Researcher: The target is a 4'-phosphopantetheinyl transferase family protein from Streptomyces, perhaps only one domain of it.
Target sequence: MAPFPVGVDAEAVRDLPVATLADDVLTGPEQESVRTAPEGTGRARAFLRCWTRKEAVLKAVGIGIVTDLTALETRAWAPGPAEVAVTAPTPRTVWHVADVVVPDGWTAALAVPADAEPGFTACQVVPGR
Starting binder: MIKEFTAPIPVDKLPDEVREVLAENVRKLLEEIFSALNDGYTVTESGFEIRDDTLYIRIYLEN

A model of the two together, with the target as the first chain:
């Protein structure tokens, strides 16, 4: 079983300038889901759920590959797993993203390749070993 | 046959409690993913370790 890359991101739910950030980070559907969330902490959490899903994918893909976050649809409005398609010239463009349960006040996501062949394993993102 | 999957996953600096909960739940999700592959292998053991802001997930499989 060959390794495959895995990405994880976690964020503290906090106040942030969601309206300012949304135009640079979120797809149209993601912006709509954030706009309909309860004002204040609810919108911050909704935004950060989108953010952690994007960051999990980007970490698994590699830092030089995705340049347009507003085209990276994470479907964070749904609580279950989602398929995320990366519009970049890479061998693997489709990822499964799932929320990871974390303590109150945090949100987190995990990304794995959606289409690995039988016998695929984590592609190690090895820190200098 | 026994196979080992090890996933070194870089994580941002997190409070210890959050990091531990994250690690355990990532381990559980990866275990579920490997169990769902239906490739003739069975997960027999899994675990995690956190060193130097890196989460290491281990999954042991047998066929």
């Amino acid at each position: 079983m060959a390794p495959f890359p895995v990405g994880v991101d976690a964020e503290a739910v906090r106040d942030l300038p969601v309206a300012t950030l949304a135009d640079d980070v979120l797809t149209g559907p993601e912006q709509e889901s954030v706009r309909t969330a309860p004002e204040g902490t609810g919108r911050a959490r909704a935004f950060l759920r989108c953010w952690t899903r994007k960051e999990a994918v980007l970490k698994a893909v590699g830092i030089g590959i995705v340049t347009d976050l507003t085209a990276l649809e994470t479907r964070a409005w749904a609580p279950g797993p989602a398929e995320v398609a990366v519009t970049a010239p890479t061998p693997r463009t489709v990822w499964h993203v799932a929320d990871v349960v974390v303590p109150d006040g945090w949100t987190a996501a995990l990304a794995v390749p959606a289409d690995a062949e039988p016998g695929f394993t984590a592609c190690q993102v090895v820190p200098g070993r | 046959m026994i196979k080992e999957f090890t996933a070194p996953i870089p994580v941002d600096k997190l409070p210890d409690e959050v990091r531990e909960v994250l690690a355990e739940n990532v381990r559980k999700l990866l275990e579920e993913i490997f169990s769902a592959l239906n490739d003739g292998y069975t997960v027999t053991e899994s675990g995690f370790e956190i060193r130097d802001d890196t989460l290491y997930i281990r999954i042991y499989l047998e066929n």
Structures and binding outcomes alike are computed: each verdict comes from a model's prediction of the interface, not from a measurement.
The first mutant carries L29W and L30M, neighbours on the binder's helix 1. How does it fare?

Modeller: The pair is predicted to be strongly damaging, so the starting design stays the best design so far. There, L29 packs on the target's V100 and L110, while L30 only grazes V6, L110 and V112. The mutant gets no pose worth trusting, so its new contacts can't be read. Tryptophan's bulk may be a problem, but the pair doesn't isolate it.

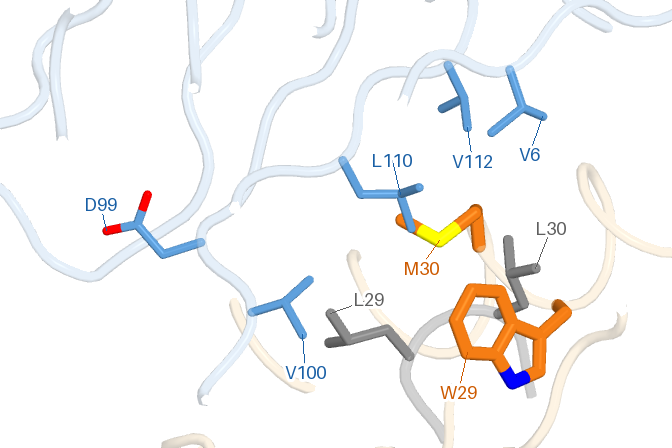
Close-up of L29W and L30M, with old side chains gray, new ones orange, and the target's V6, D99, V100, L110 and V112 blue. Throughout, dashed lines are the polar contacts of just the one model drawn; the description keeps to bonds found in a majority of the models.

Researcher: Next, L29W with F34N, both on helix 1.

Modeller: This mutant is also predicted to be strongly damaging, and it is dropped. F34 starts out packed on the target's M1 and F4, and asparagine is smaller and polar, so it probably offers less to those hydrophobic neighbours. Again the model finds no reliable placement, and the two edits can't be told apart.

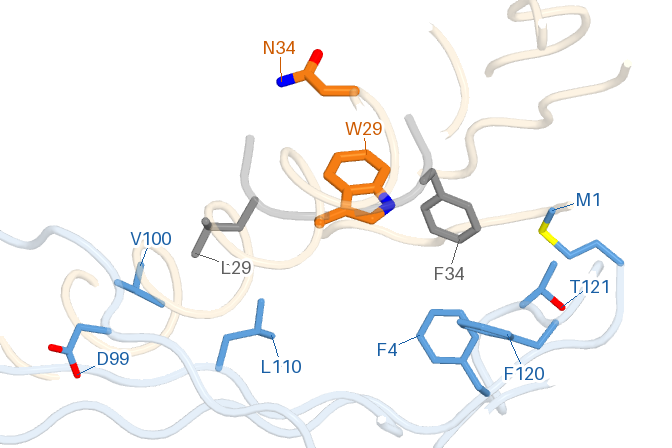
Close-up of L29W and F34N, laid onto the earlier design's pose, with the target's M1, F4, V100, L110 and F120 among the residues drawn.

Researcher: What about V18A, early in helix 1, together with L61I on strand 3?

Modeller: Strongly damaging, by prediction, and the best design so far is unchanged. V18 packs on the target's P103 and W106; L61 has only a marginal contact with M1. Alanine has less surface to cover W106, which may matter, but the mutant's pose is too uncertain to show it and L61I is there too.

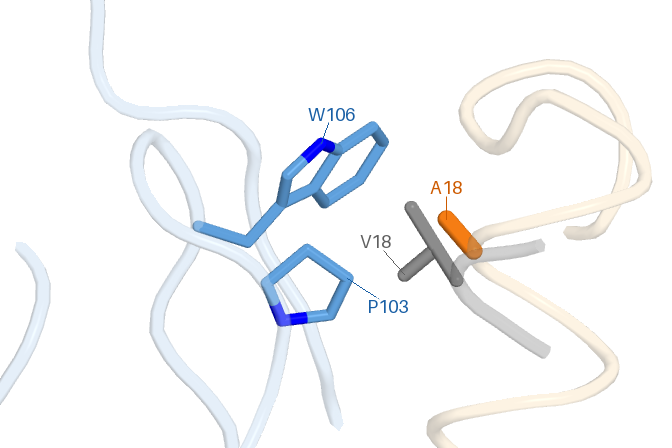
Close-up of V18A beside the target's P103 and W106.

Researcher: And P15S, in the loop before helix 1, with Y56H on strand 3?

Modeller: The prediction is strongly damaging, so neither edit is kept. P15 packs on the target's W106, whereas Y56 has no lasting contact with the target. Serine is smaller and polar, a likely poorer partner for tryptophan. With no dependable pose, that remains a guess about one half of a pair.

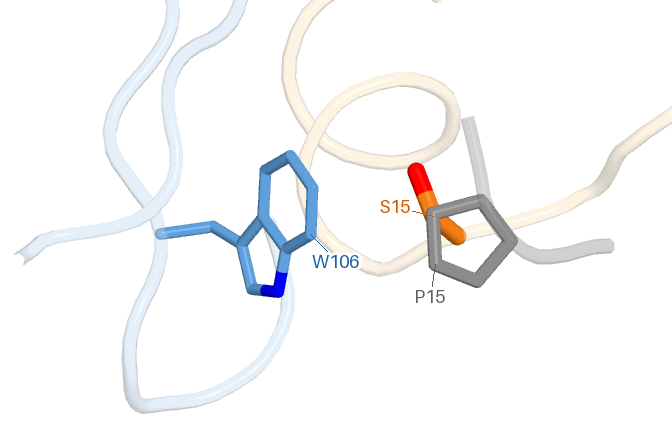
Close-up of P15S, laid onto the earlier design's pose, beside the target's W106.

Researcher: Then L29Q on helix 1, with D39P in the loop that follows it.

Modeller: This mutant is predicted to be advantageous, and both edits are carried forward. Q29 still packs on the target's V100 and L110, and its side chain adds an H-bond to the backbone of D99. P39 gives up a slight contact with M1. The pose shifts, and F34 loses M1 as well. The new H-bond could help, but the edits arrive together, so neither earns the credit.

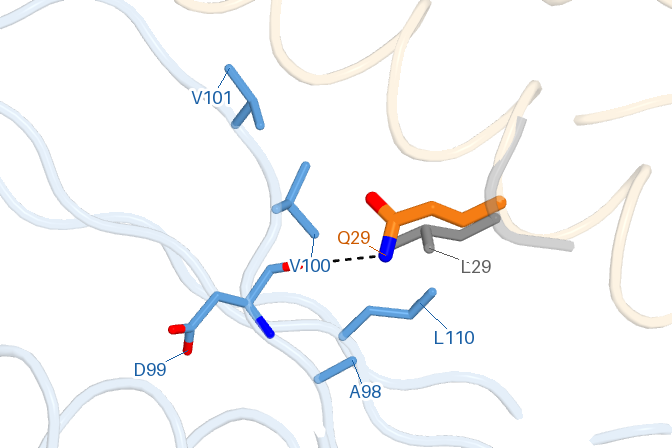
Close-up of L29Q with the target's A98, D99, V100, V101 and L110.

Researcher: On that design, try D12H in the loop after strand 1, plus V26I on helix 1.

Modeller: The pair is predicted to be damaging, and it goes no further. D12 forms a salt bridge with the target's K59, despite the like charges of D9 and E11 nearby. H12 has no steady contact, while I26 packs on V8 and V100 just as V26 does. Losing the salt bridge is the more visible change, though V26I isn't cleared of blame.

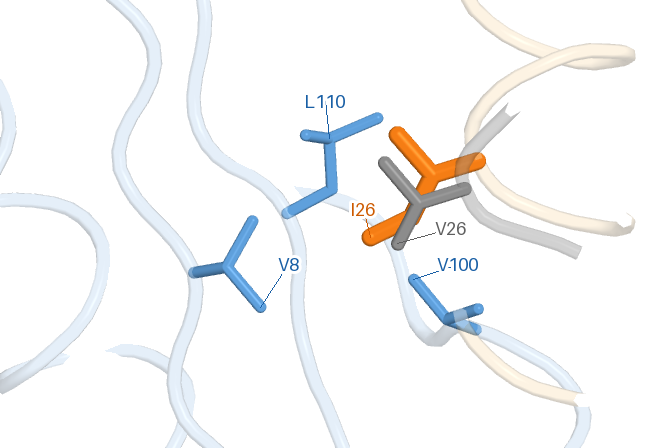
Close-up of V26I with the target's V8, V100 and L110.

Researcher: Now a single edit, L30Y on helix 1.

Modeller: It is predicted to be strongly damaging, and L30 stays. Y30 keeps the contact with the target's V6 and even adds L110. But the pose shifts: F5 comes off the target's F4, V26 off V8 and I33 off V112, while L37 picks up P118. The larger ring probably fits only by disturbing its neighbours.

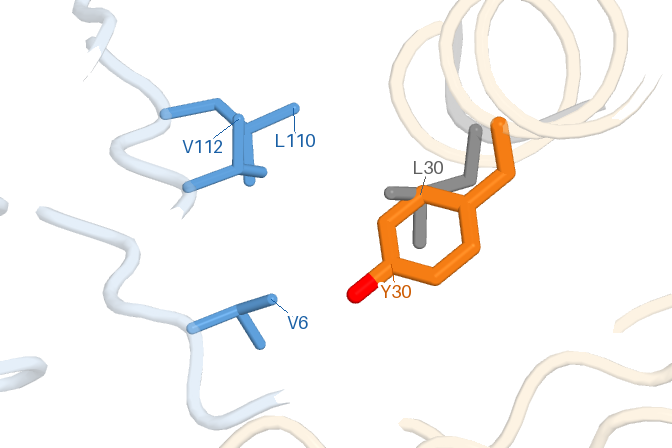
Close-up of L30Y with the target's V6, L110 and V112.

Researcher: How does P15R do, in the loop before helix 1?

Modeller: Damaging, according to the prediction; P15 is retained. The proline's packing on the target's W106 disappears, and R15 finds no steady contact to replace it. I9 also loses V6, and the binder's R58 now sits near the like-charged R129. A long, charged side chain seems a poor substitute for a compact hydrophobic one here.

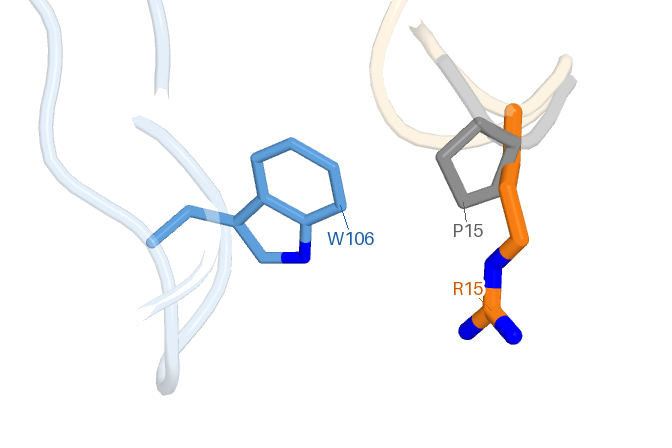
Close-up of P15R beside the target's W106.

Researcher: One residue earlier, L14A?

Modeller: That edit is predicted to be damaging too, so L14 remains. Leucine packs on the target's A10 and W106; alanine only brushes W106 and loses A10. The pose shifts, and L37 gains E117. The likely reason is size: alanine is too short to fill the space.

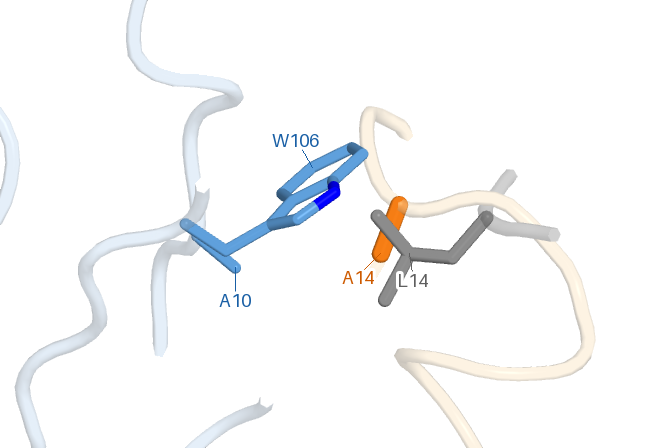
Close-up of L14A with the target's A10 and W106.

Researcher: And F34Q, on helix 1?

Modeller: This one is predicted to be tolerated, with no real gain, so the best design so far keeps F34. The phenylalanine packs on the target's F4, whereas Q34 makes only faint contact with F4 and T121. The ring's packing apparently contributes little to the predicted binding.

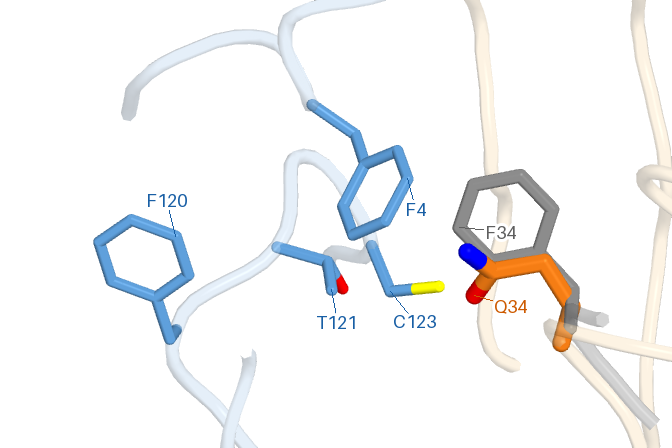
Close-up of F34Q with the target's F4, F120, T121 and C123.

Researcher: V18W, near the start of helix 1?

Modeller: The predicted effect is strongly damaging, and V18 stays. W18 still packs on the target's W106 and reaches A10, but it leaves P103. The pose shifts, and L14 loses its own packing on A10. The bulky ring seems to take a neighbour's place rather than add to the interface.

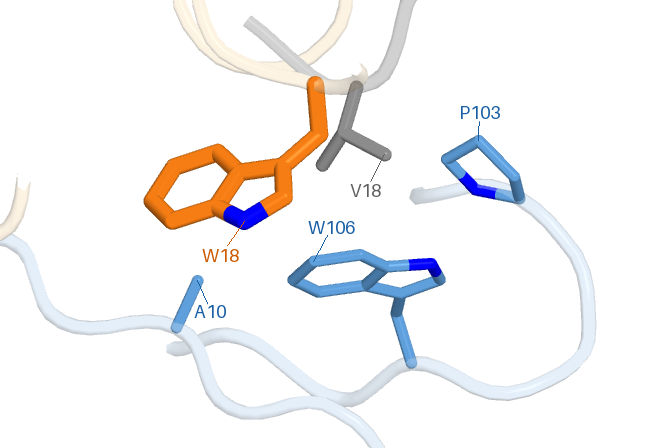
Close-up of V18W with the target's A10, P103 and W106.

Researcher: Next, I9Q on strand 1 with V21L on helix 1.

Modeller: Together they are predicted to be damaging, and both are left out. I9 packs on the target's V6 and V8. Q9 packs on G7 and V8, and its side chain H-bonds to the backbone of V8. L21 keeps P103 and adds V102, and A7 gains V6. So contacts are not lacking; a polar side chain among valines may be the cost, but the pair leaves that open.

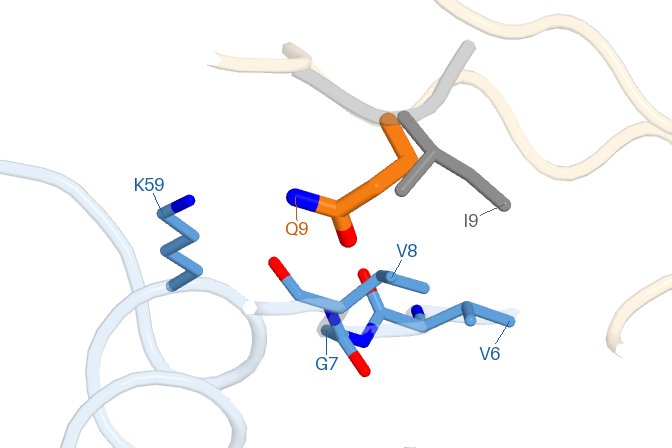
Close-up of I9Q with the target's V6, G7, V8 and K59.

Researcher: What if position 29 goes back to leucine, Q29L, with P39 still in place?

Modeller: It is predicted to be tolerated, about level with the best design so far, which keeps Q29. The side-chain H-bond to the backbone of D99 goes, as does packing on V100; L29 packs on the target's L110 and V125 instead. The pose shifts, L30 gains L110 and F34 loses F4. So that H-bond is not essential, and D39P may account for much of the earlier gain, although its contacts don't show how.

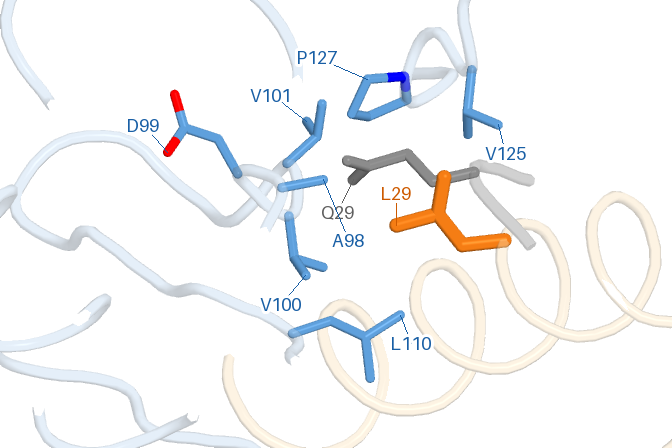
Close-up of Q29L with the target's D99, V100, L110 and V125 among the residues drawn.

Researcher: Two phenylalanines now: I9F on strand 1 and P15F in the loop.

Modeller: The mutant is predicted to be strongly damaging and is set aside. F9 barely meets the target's V8 and loses V6, while F15 does keep packing on W106. The pose shifts, and D12 loses its salt bridge with K59. Phenylalanine may be too large for position 9, but the pair can't settle it.

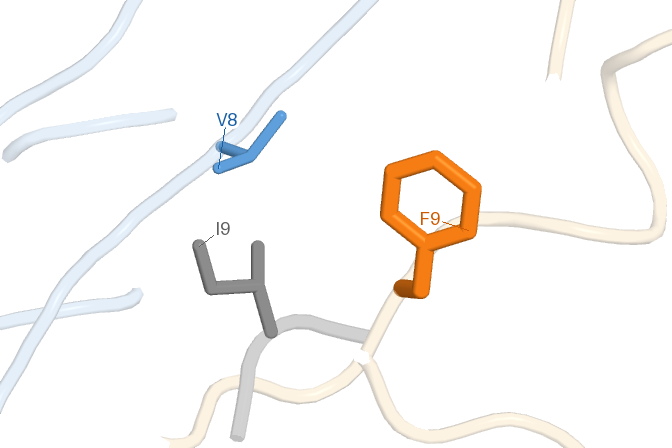
Close-up of I9F beside the target's V8, with the old binder laid onto the new pose.

Researcher: E4Y, on strand 1?

Modeller: It is predicted to be advantageous, and Y4 joins the best design so far. E4 has only weak contact with the target's A122 and Q124. Y4 packs on the target's F4, and its side chain H-bonds to the backbone of F120. An aromatic residue that can also H-bond probably suits this spot better than a charged one.

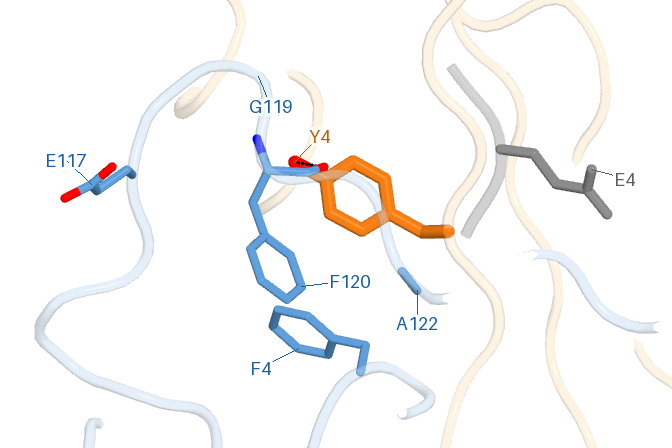
Close-up of E4Y with the target's F4, E117, G119, F120 and A122, the old binder laid onto the new pose.

Researcher: Back to position 9, with I9L alone.

Modeller: Even this small change is predicted to be damaging, so I9 stays. L9 packs on the same target residues, V6 and V8, but V26 loses its contact with V8. Leucine is as hydrophobic as isoleucine but shaped differently, and that shape may fit less well.

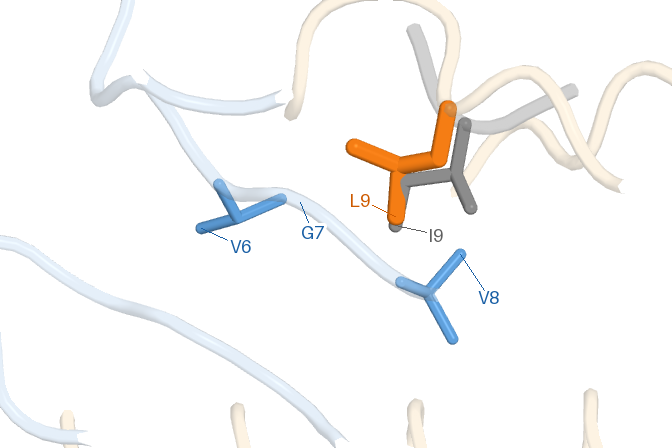
Close-up of I9L with the target's V6, G7 and V8.

Researcher: And L37V, near the end of helix 1?

Modeller: Tolerated, the model predicts, with no advantage, so L37 is kept. Both side chains pack on the target's A116. Valine is smaller but still hydrophobic, which is apparently enough for this contact.

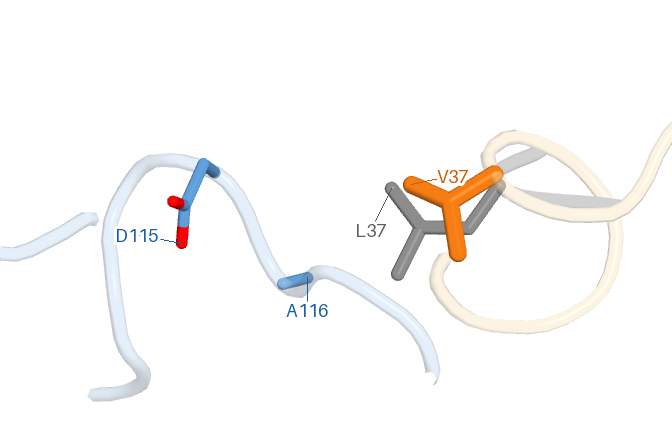
Close-up of L37V with the target's D115 and A116.

Researcher: Then L37R, combined with A7I on strand 1.

Modeller: The pair is predicted to be advantageous, and both edits are carried forward. R37 trades A116 for a salt bridge with the target's D115 and an H-bond from its side chain to the backbone of P113. A7 gives up packing on P3 and a backbone-to-backbone H-bond with the target's F4; I7 packs on V6. The pose shifts, and I2 gains R129. Opposite charges make R37 a plausible contributor, but A7I isn't separated from it.

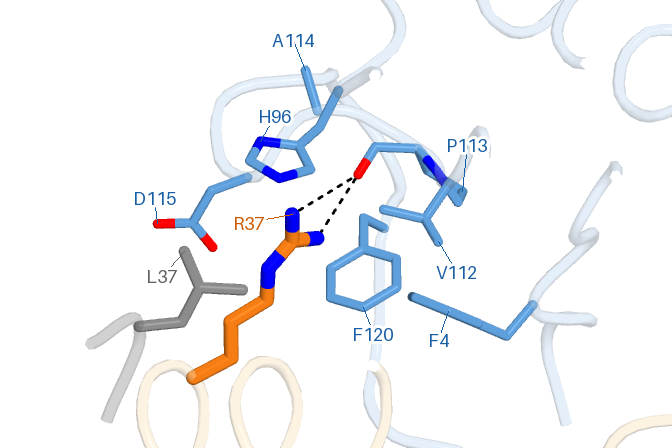
Close-up of L37R with the target's P113, A114, D115 and F120 among the residues drawn.

Researcher: On that design, Y4Q on strand 1 with N25F on helix 1?

Modeller: This mutant is predicted to be strongly damaging, and neither edit is kept. In the shifted pose, Y4 only skims the target's Q124 and V126, and Q4 has no steady contact. N25 loses its side-chain H-bond to the backbone of V101, while F25 packs on V100 and V101. The pose moves again: I2 leaves R129 and V21 leaves V102. The lost H-bond may matter, but the pair doesn't prove it.

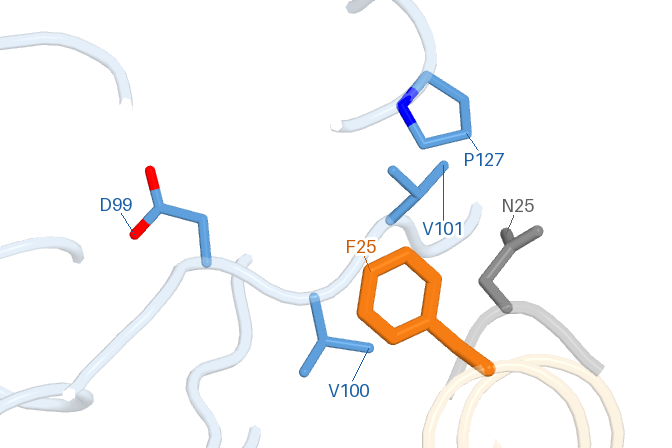
Close-up of N25F with the target's D99, V100, V101 and P127.

Researcher: Which design stands as the overall best?

Modeller: The one carrying E4Y, A7I, L29Q, L37R and D39P, predicted to be a large improvement on the start.
Final binder: MIKYFTIPIPVDKLPDEVREVLAENVRKQLEEIFSARNPGYTVTESGFEIRDDTLYIRIYLEN

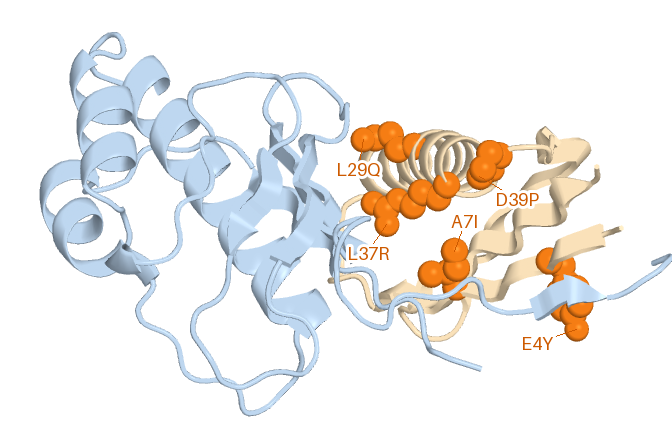
The whole final complex, target pale blue and binder pale orange, with the side chains that differ from the start as orange spheres.

Researcher: So what does this target want from a binder?

Modeller: The predictions favor a hydrophobic core of well-fitted side chains, with a few polar contacts around it. Strand 1 and helix 1 carry nearly all of it.

At position 9, isoleucine sits against the target's V6 and V8, and even leucine does worse. L14, P15 and V18 gather around W106: alanine at 14, arginine at 15 and tryptophan at 18 each fail alone. L30 should stay a leucine, since tyrosine there upsets its neighbours. V21, L22, V26 and I33 complete the packing in the final model, though no edit tests them alone.

Among polar positions, D12 pairs with the target's K59, and N25 H-bonds to the backbone of V101. Both look worth keeping, but each was changed only alongside another edit. R37 matches the target's D115, with its benefit still tied to A7I. Tyrosine beats glutamate at position 4, yet its direct contacts weaken in the later pose, so its role there is unclear.

Some positions are forgiving. Position 29 accepts glutamine or leucine, and 34 accepts phenylalanine or glutamine.

What to avoid is extra bulk in the packed core, shortened side chains beside W106, and charge where a compact hydrophobic residue belongs. A new contact is no guarantee either: Y30 and W18 each gain one, and both are predicted to be strongly damaging.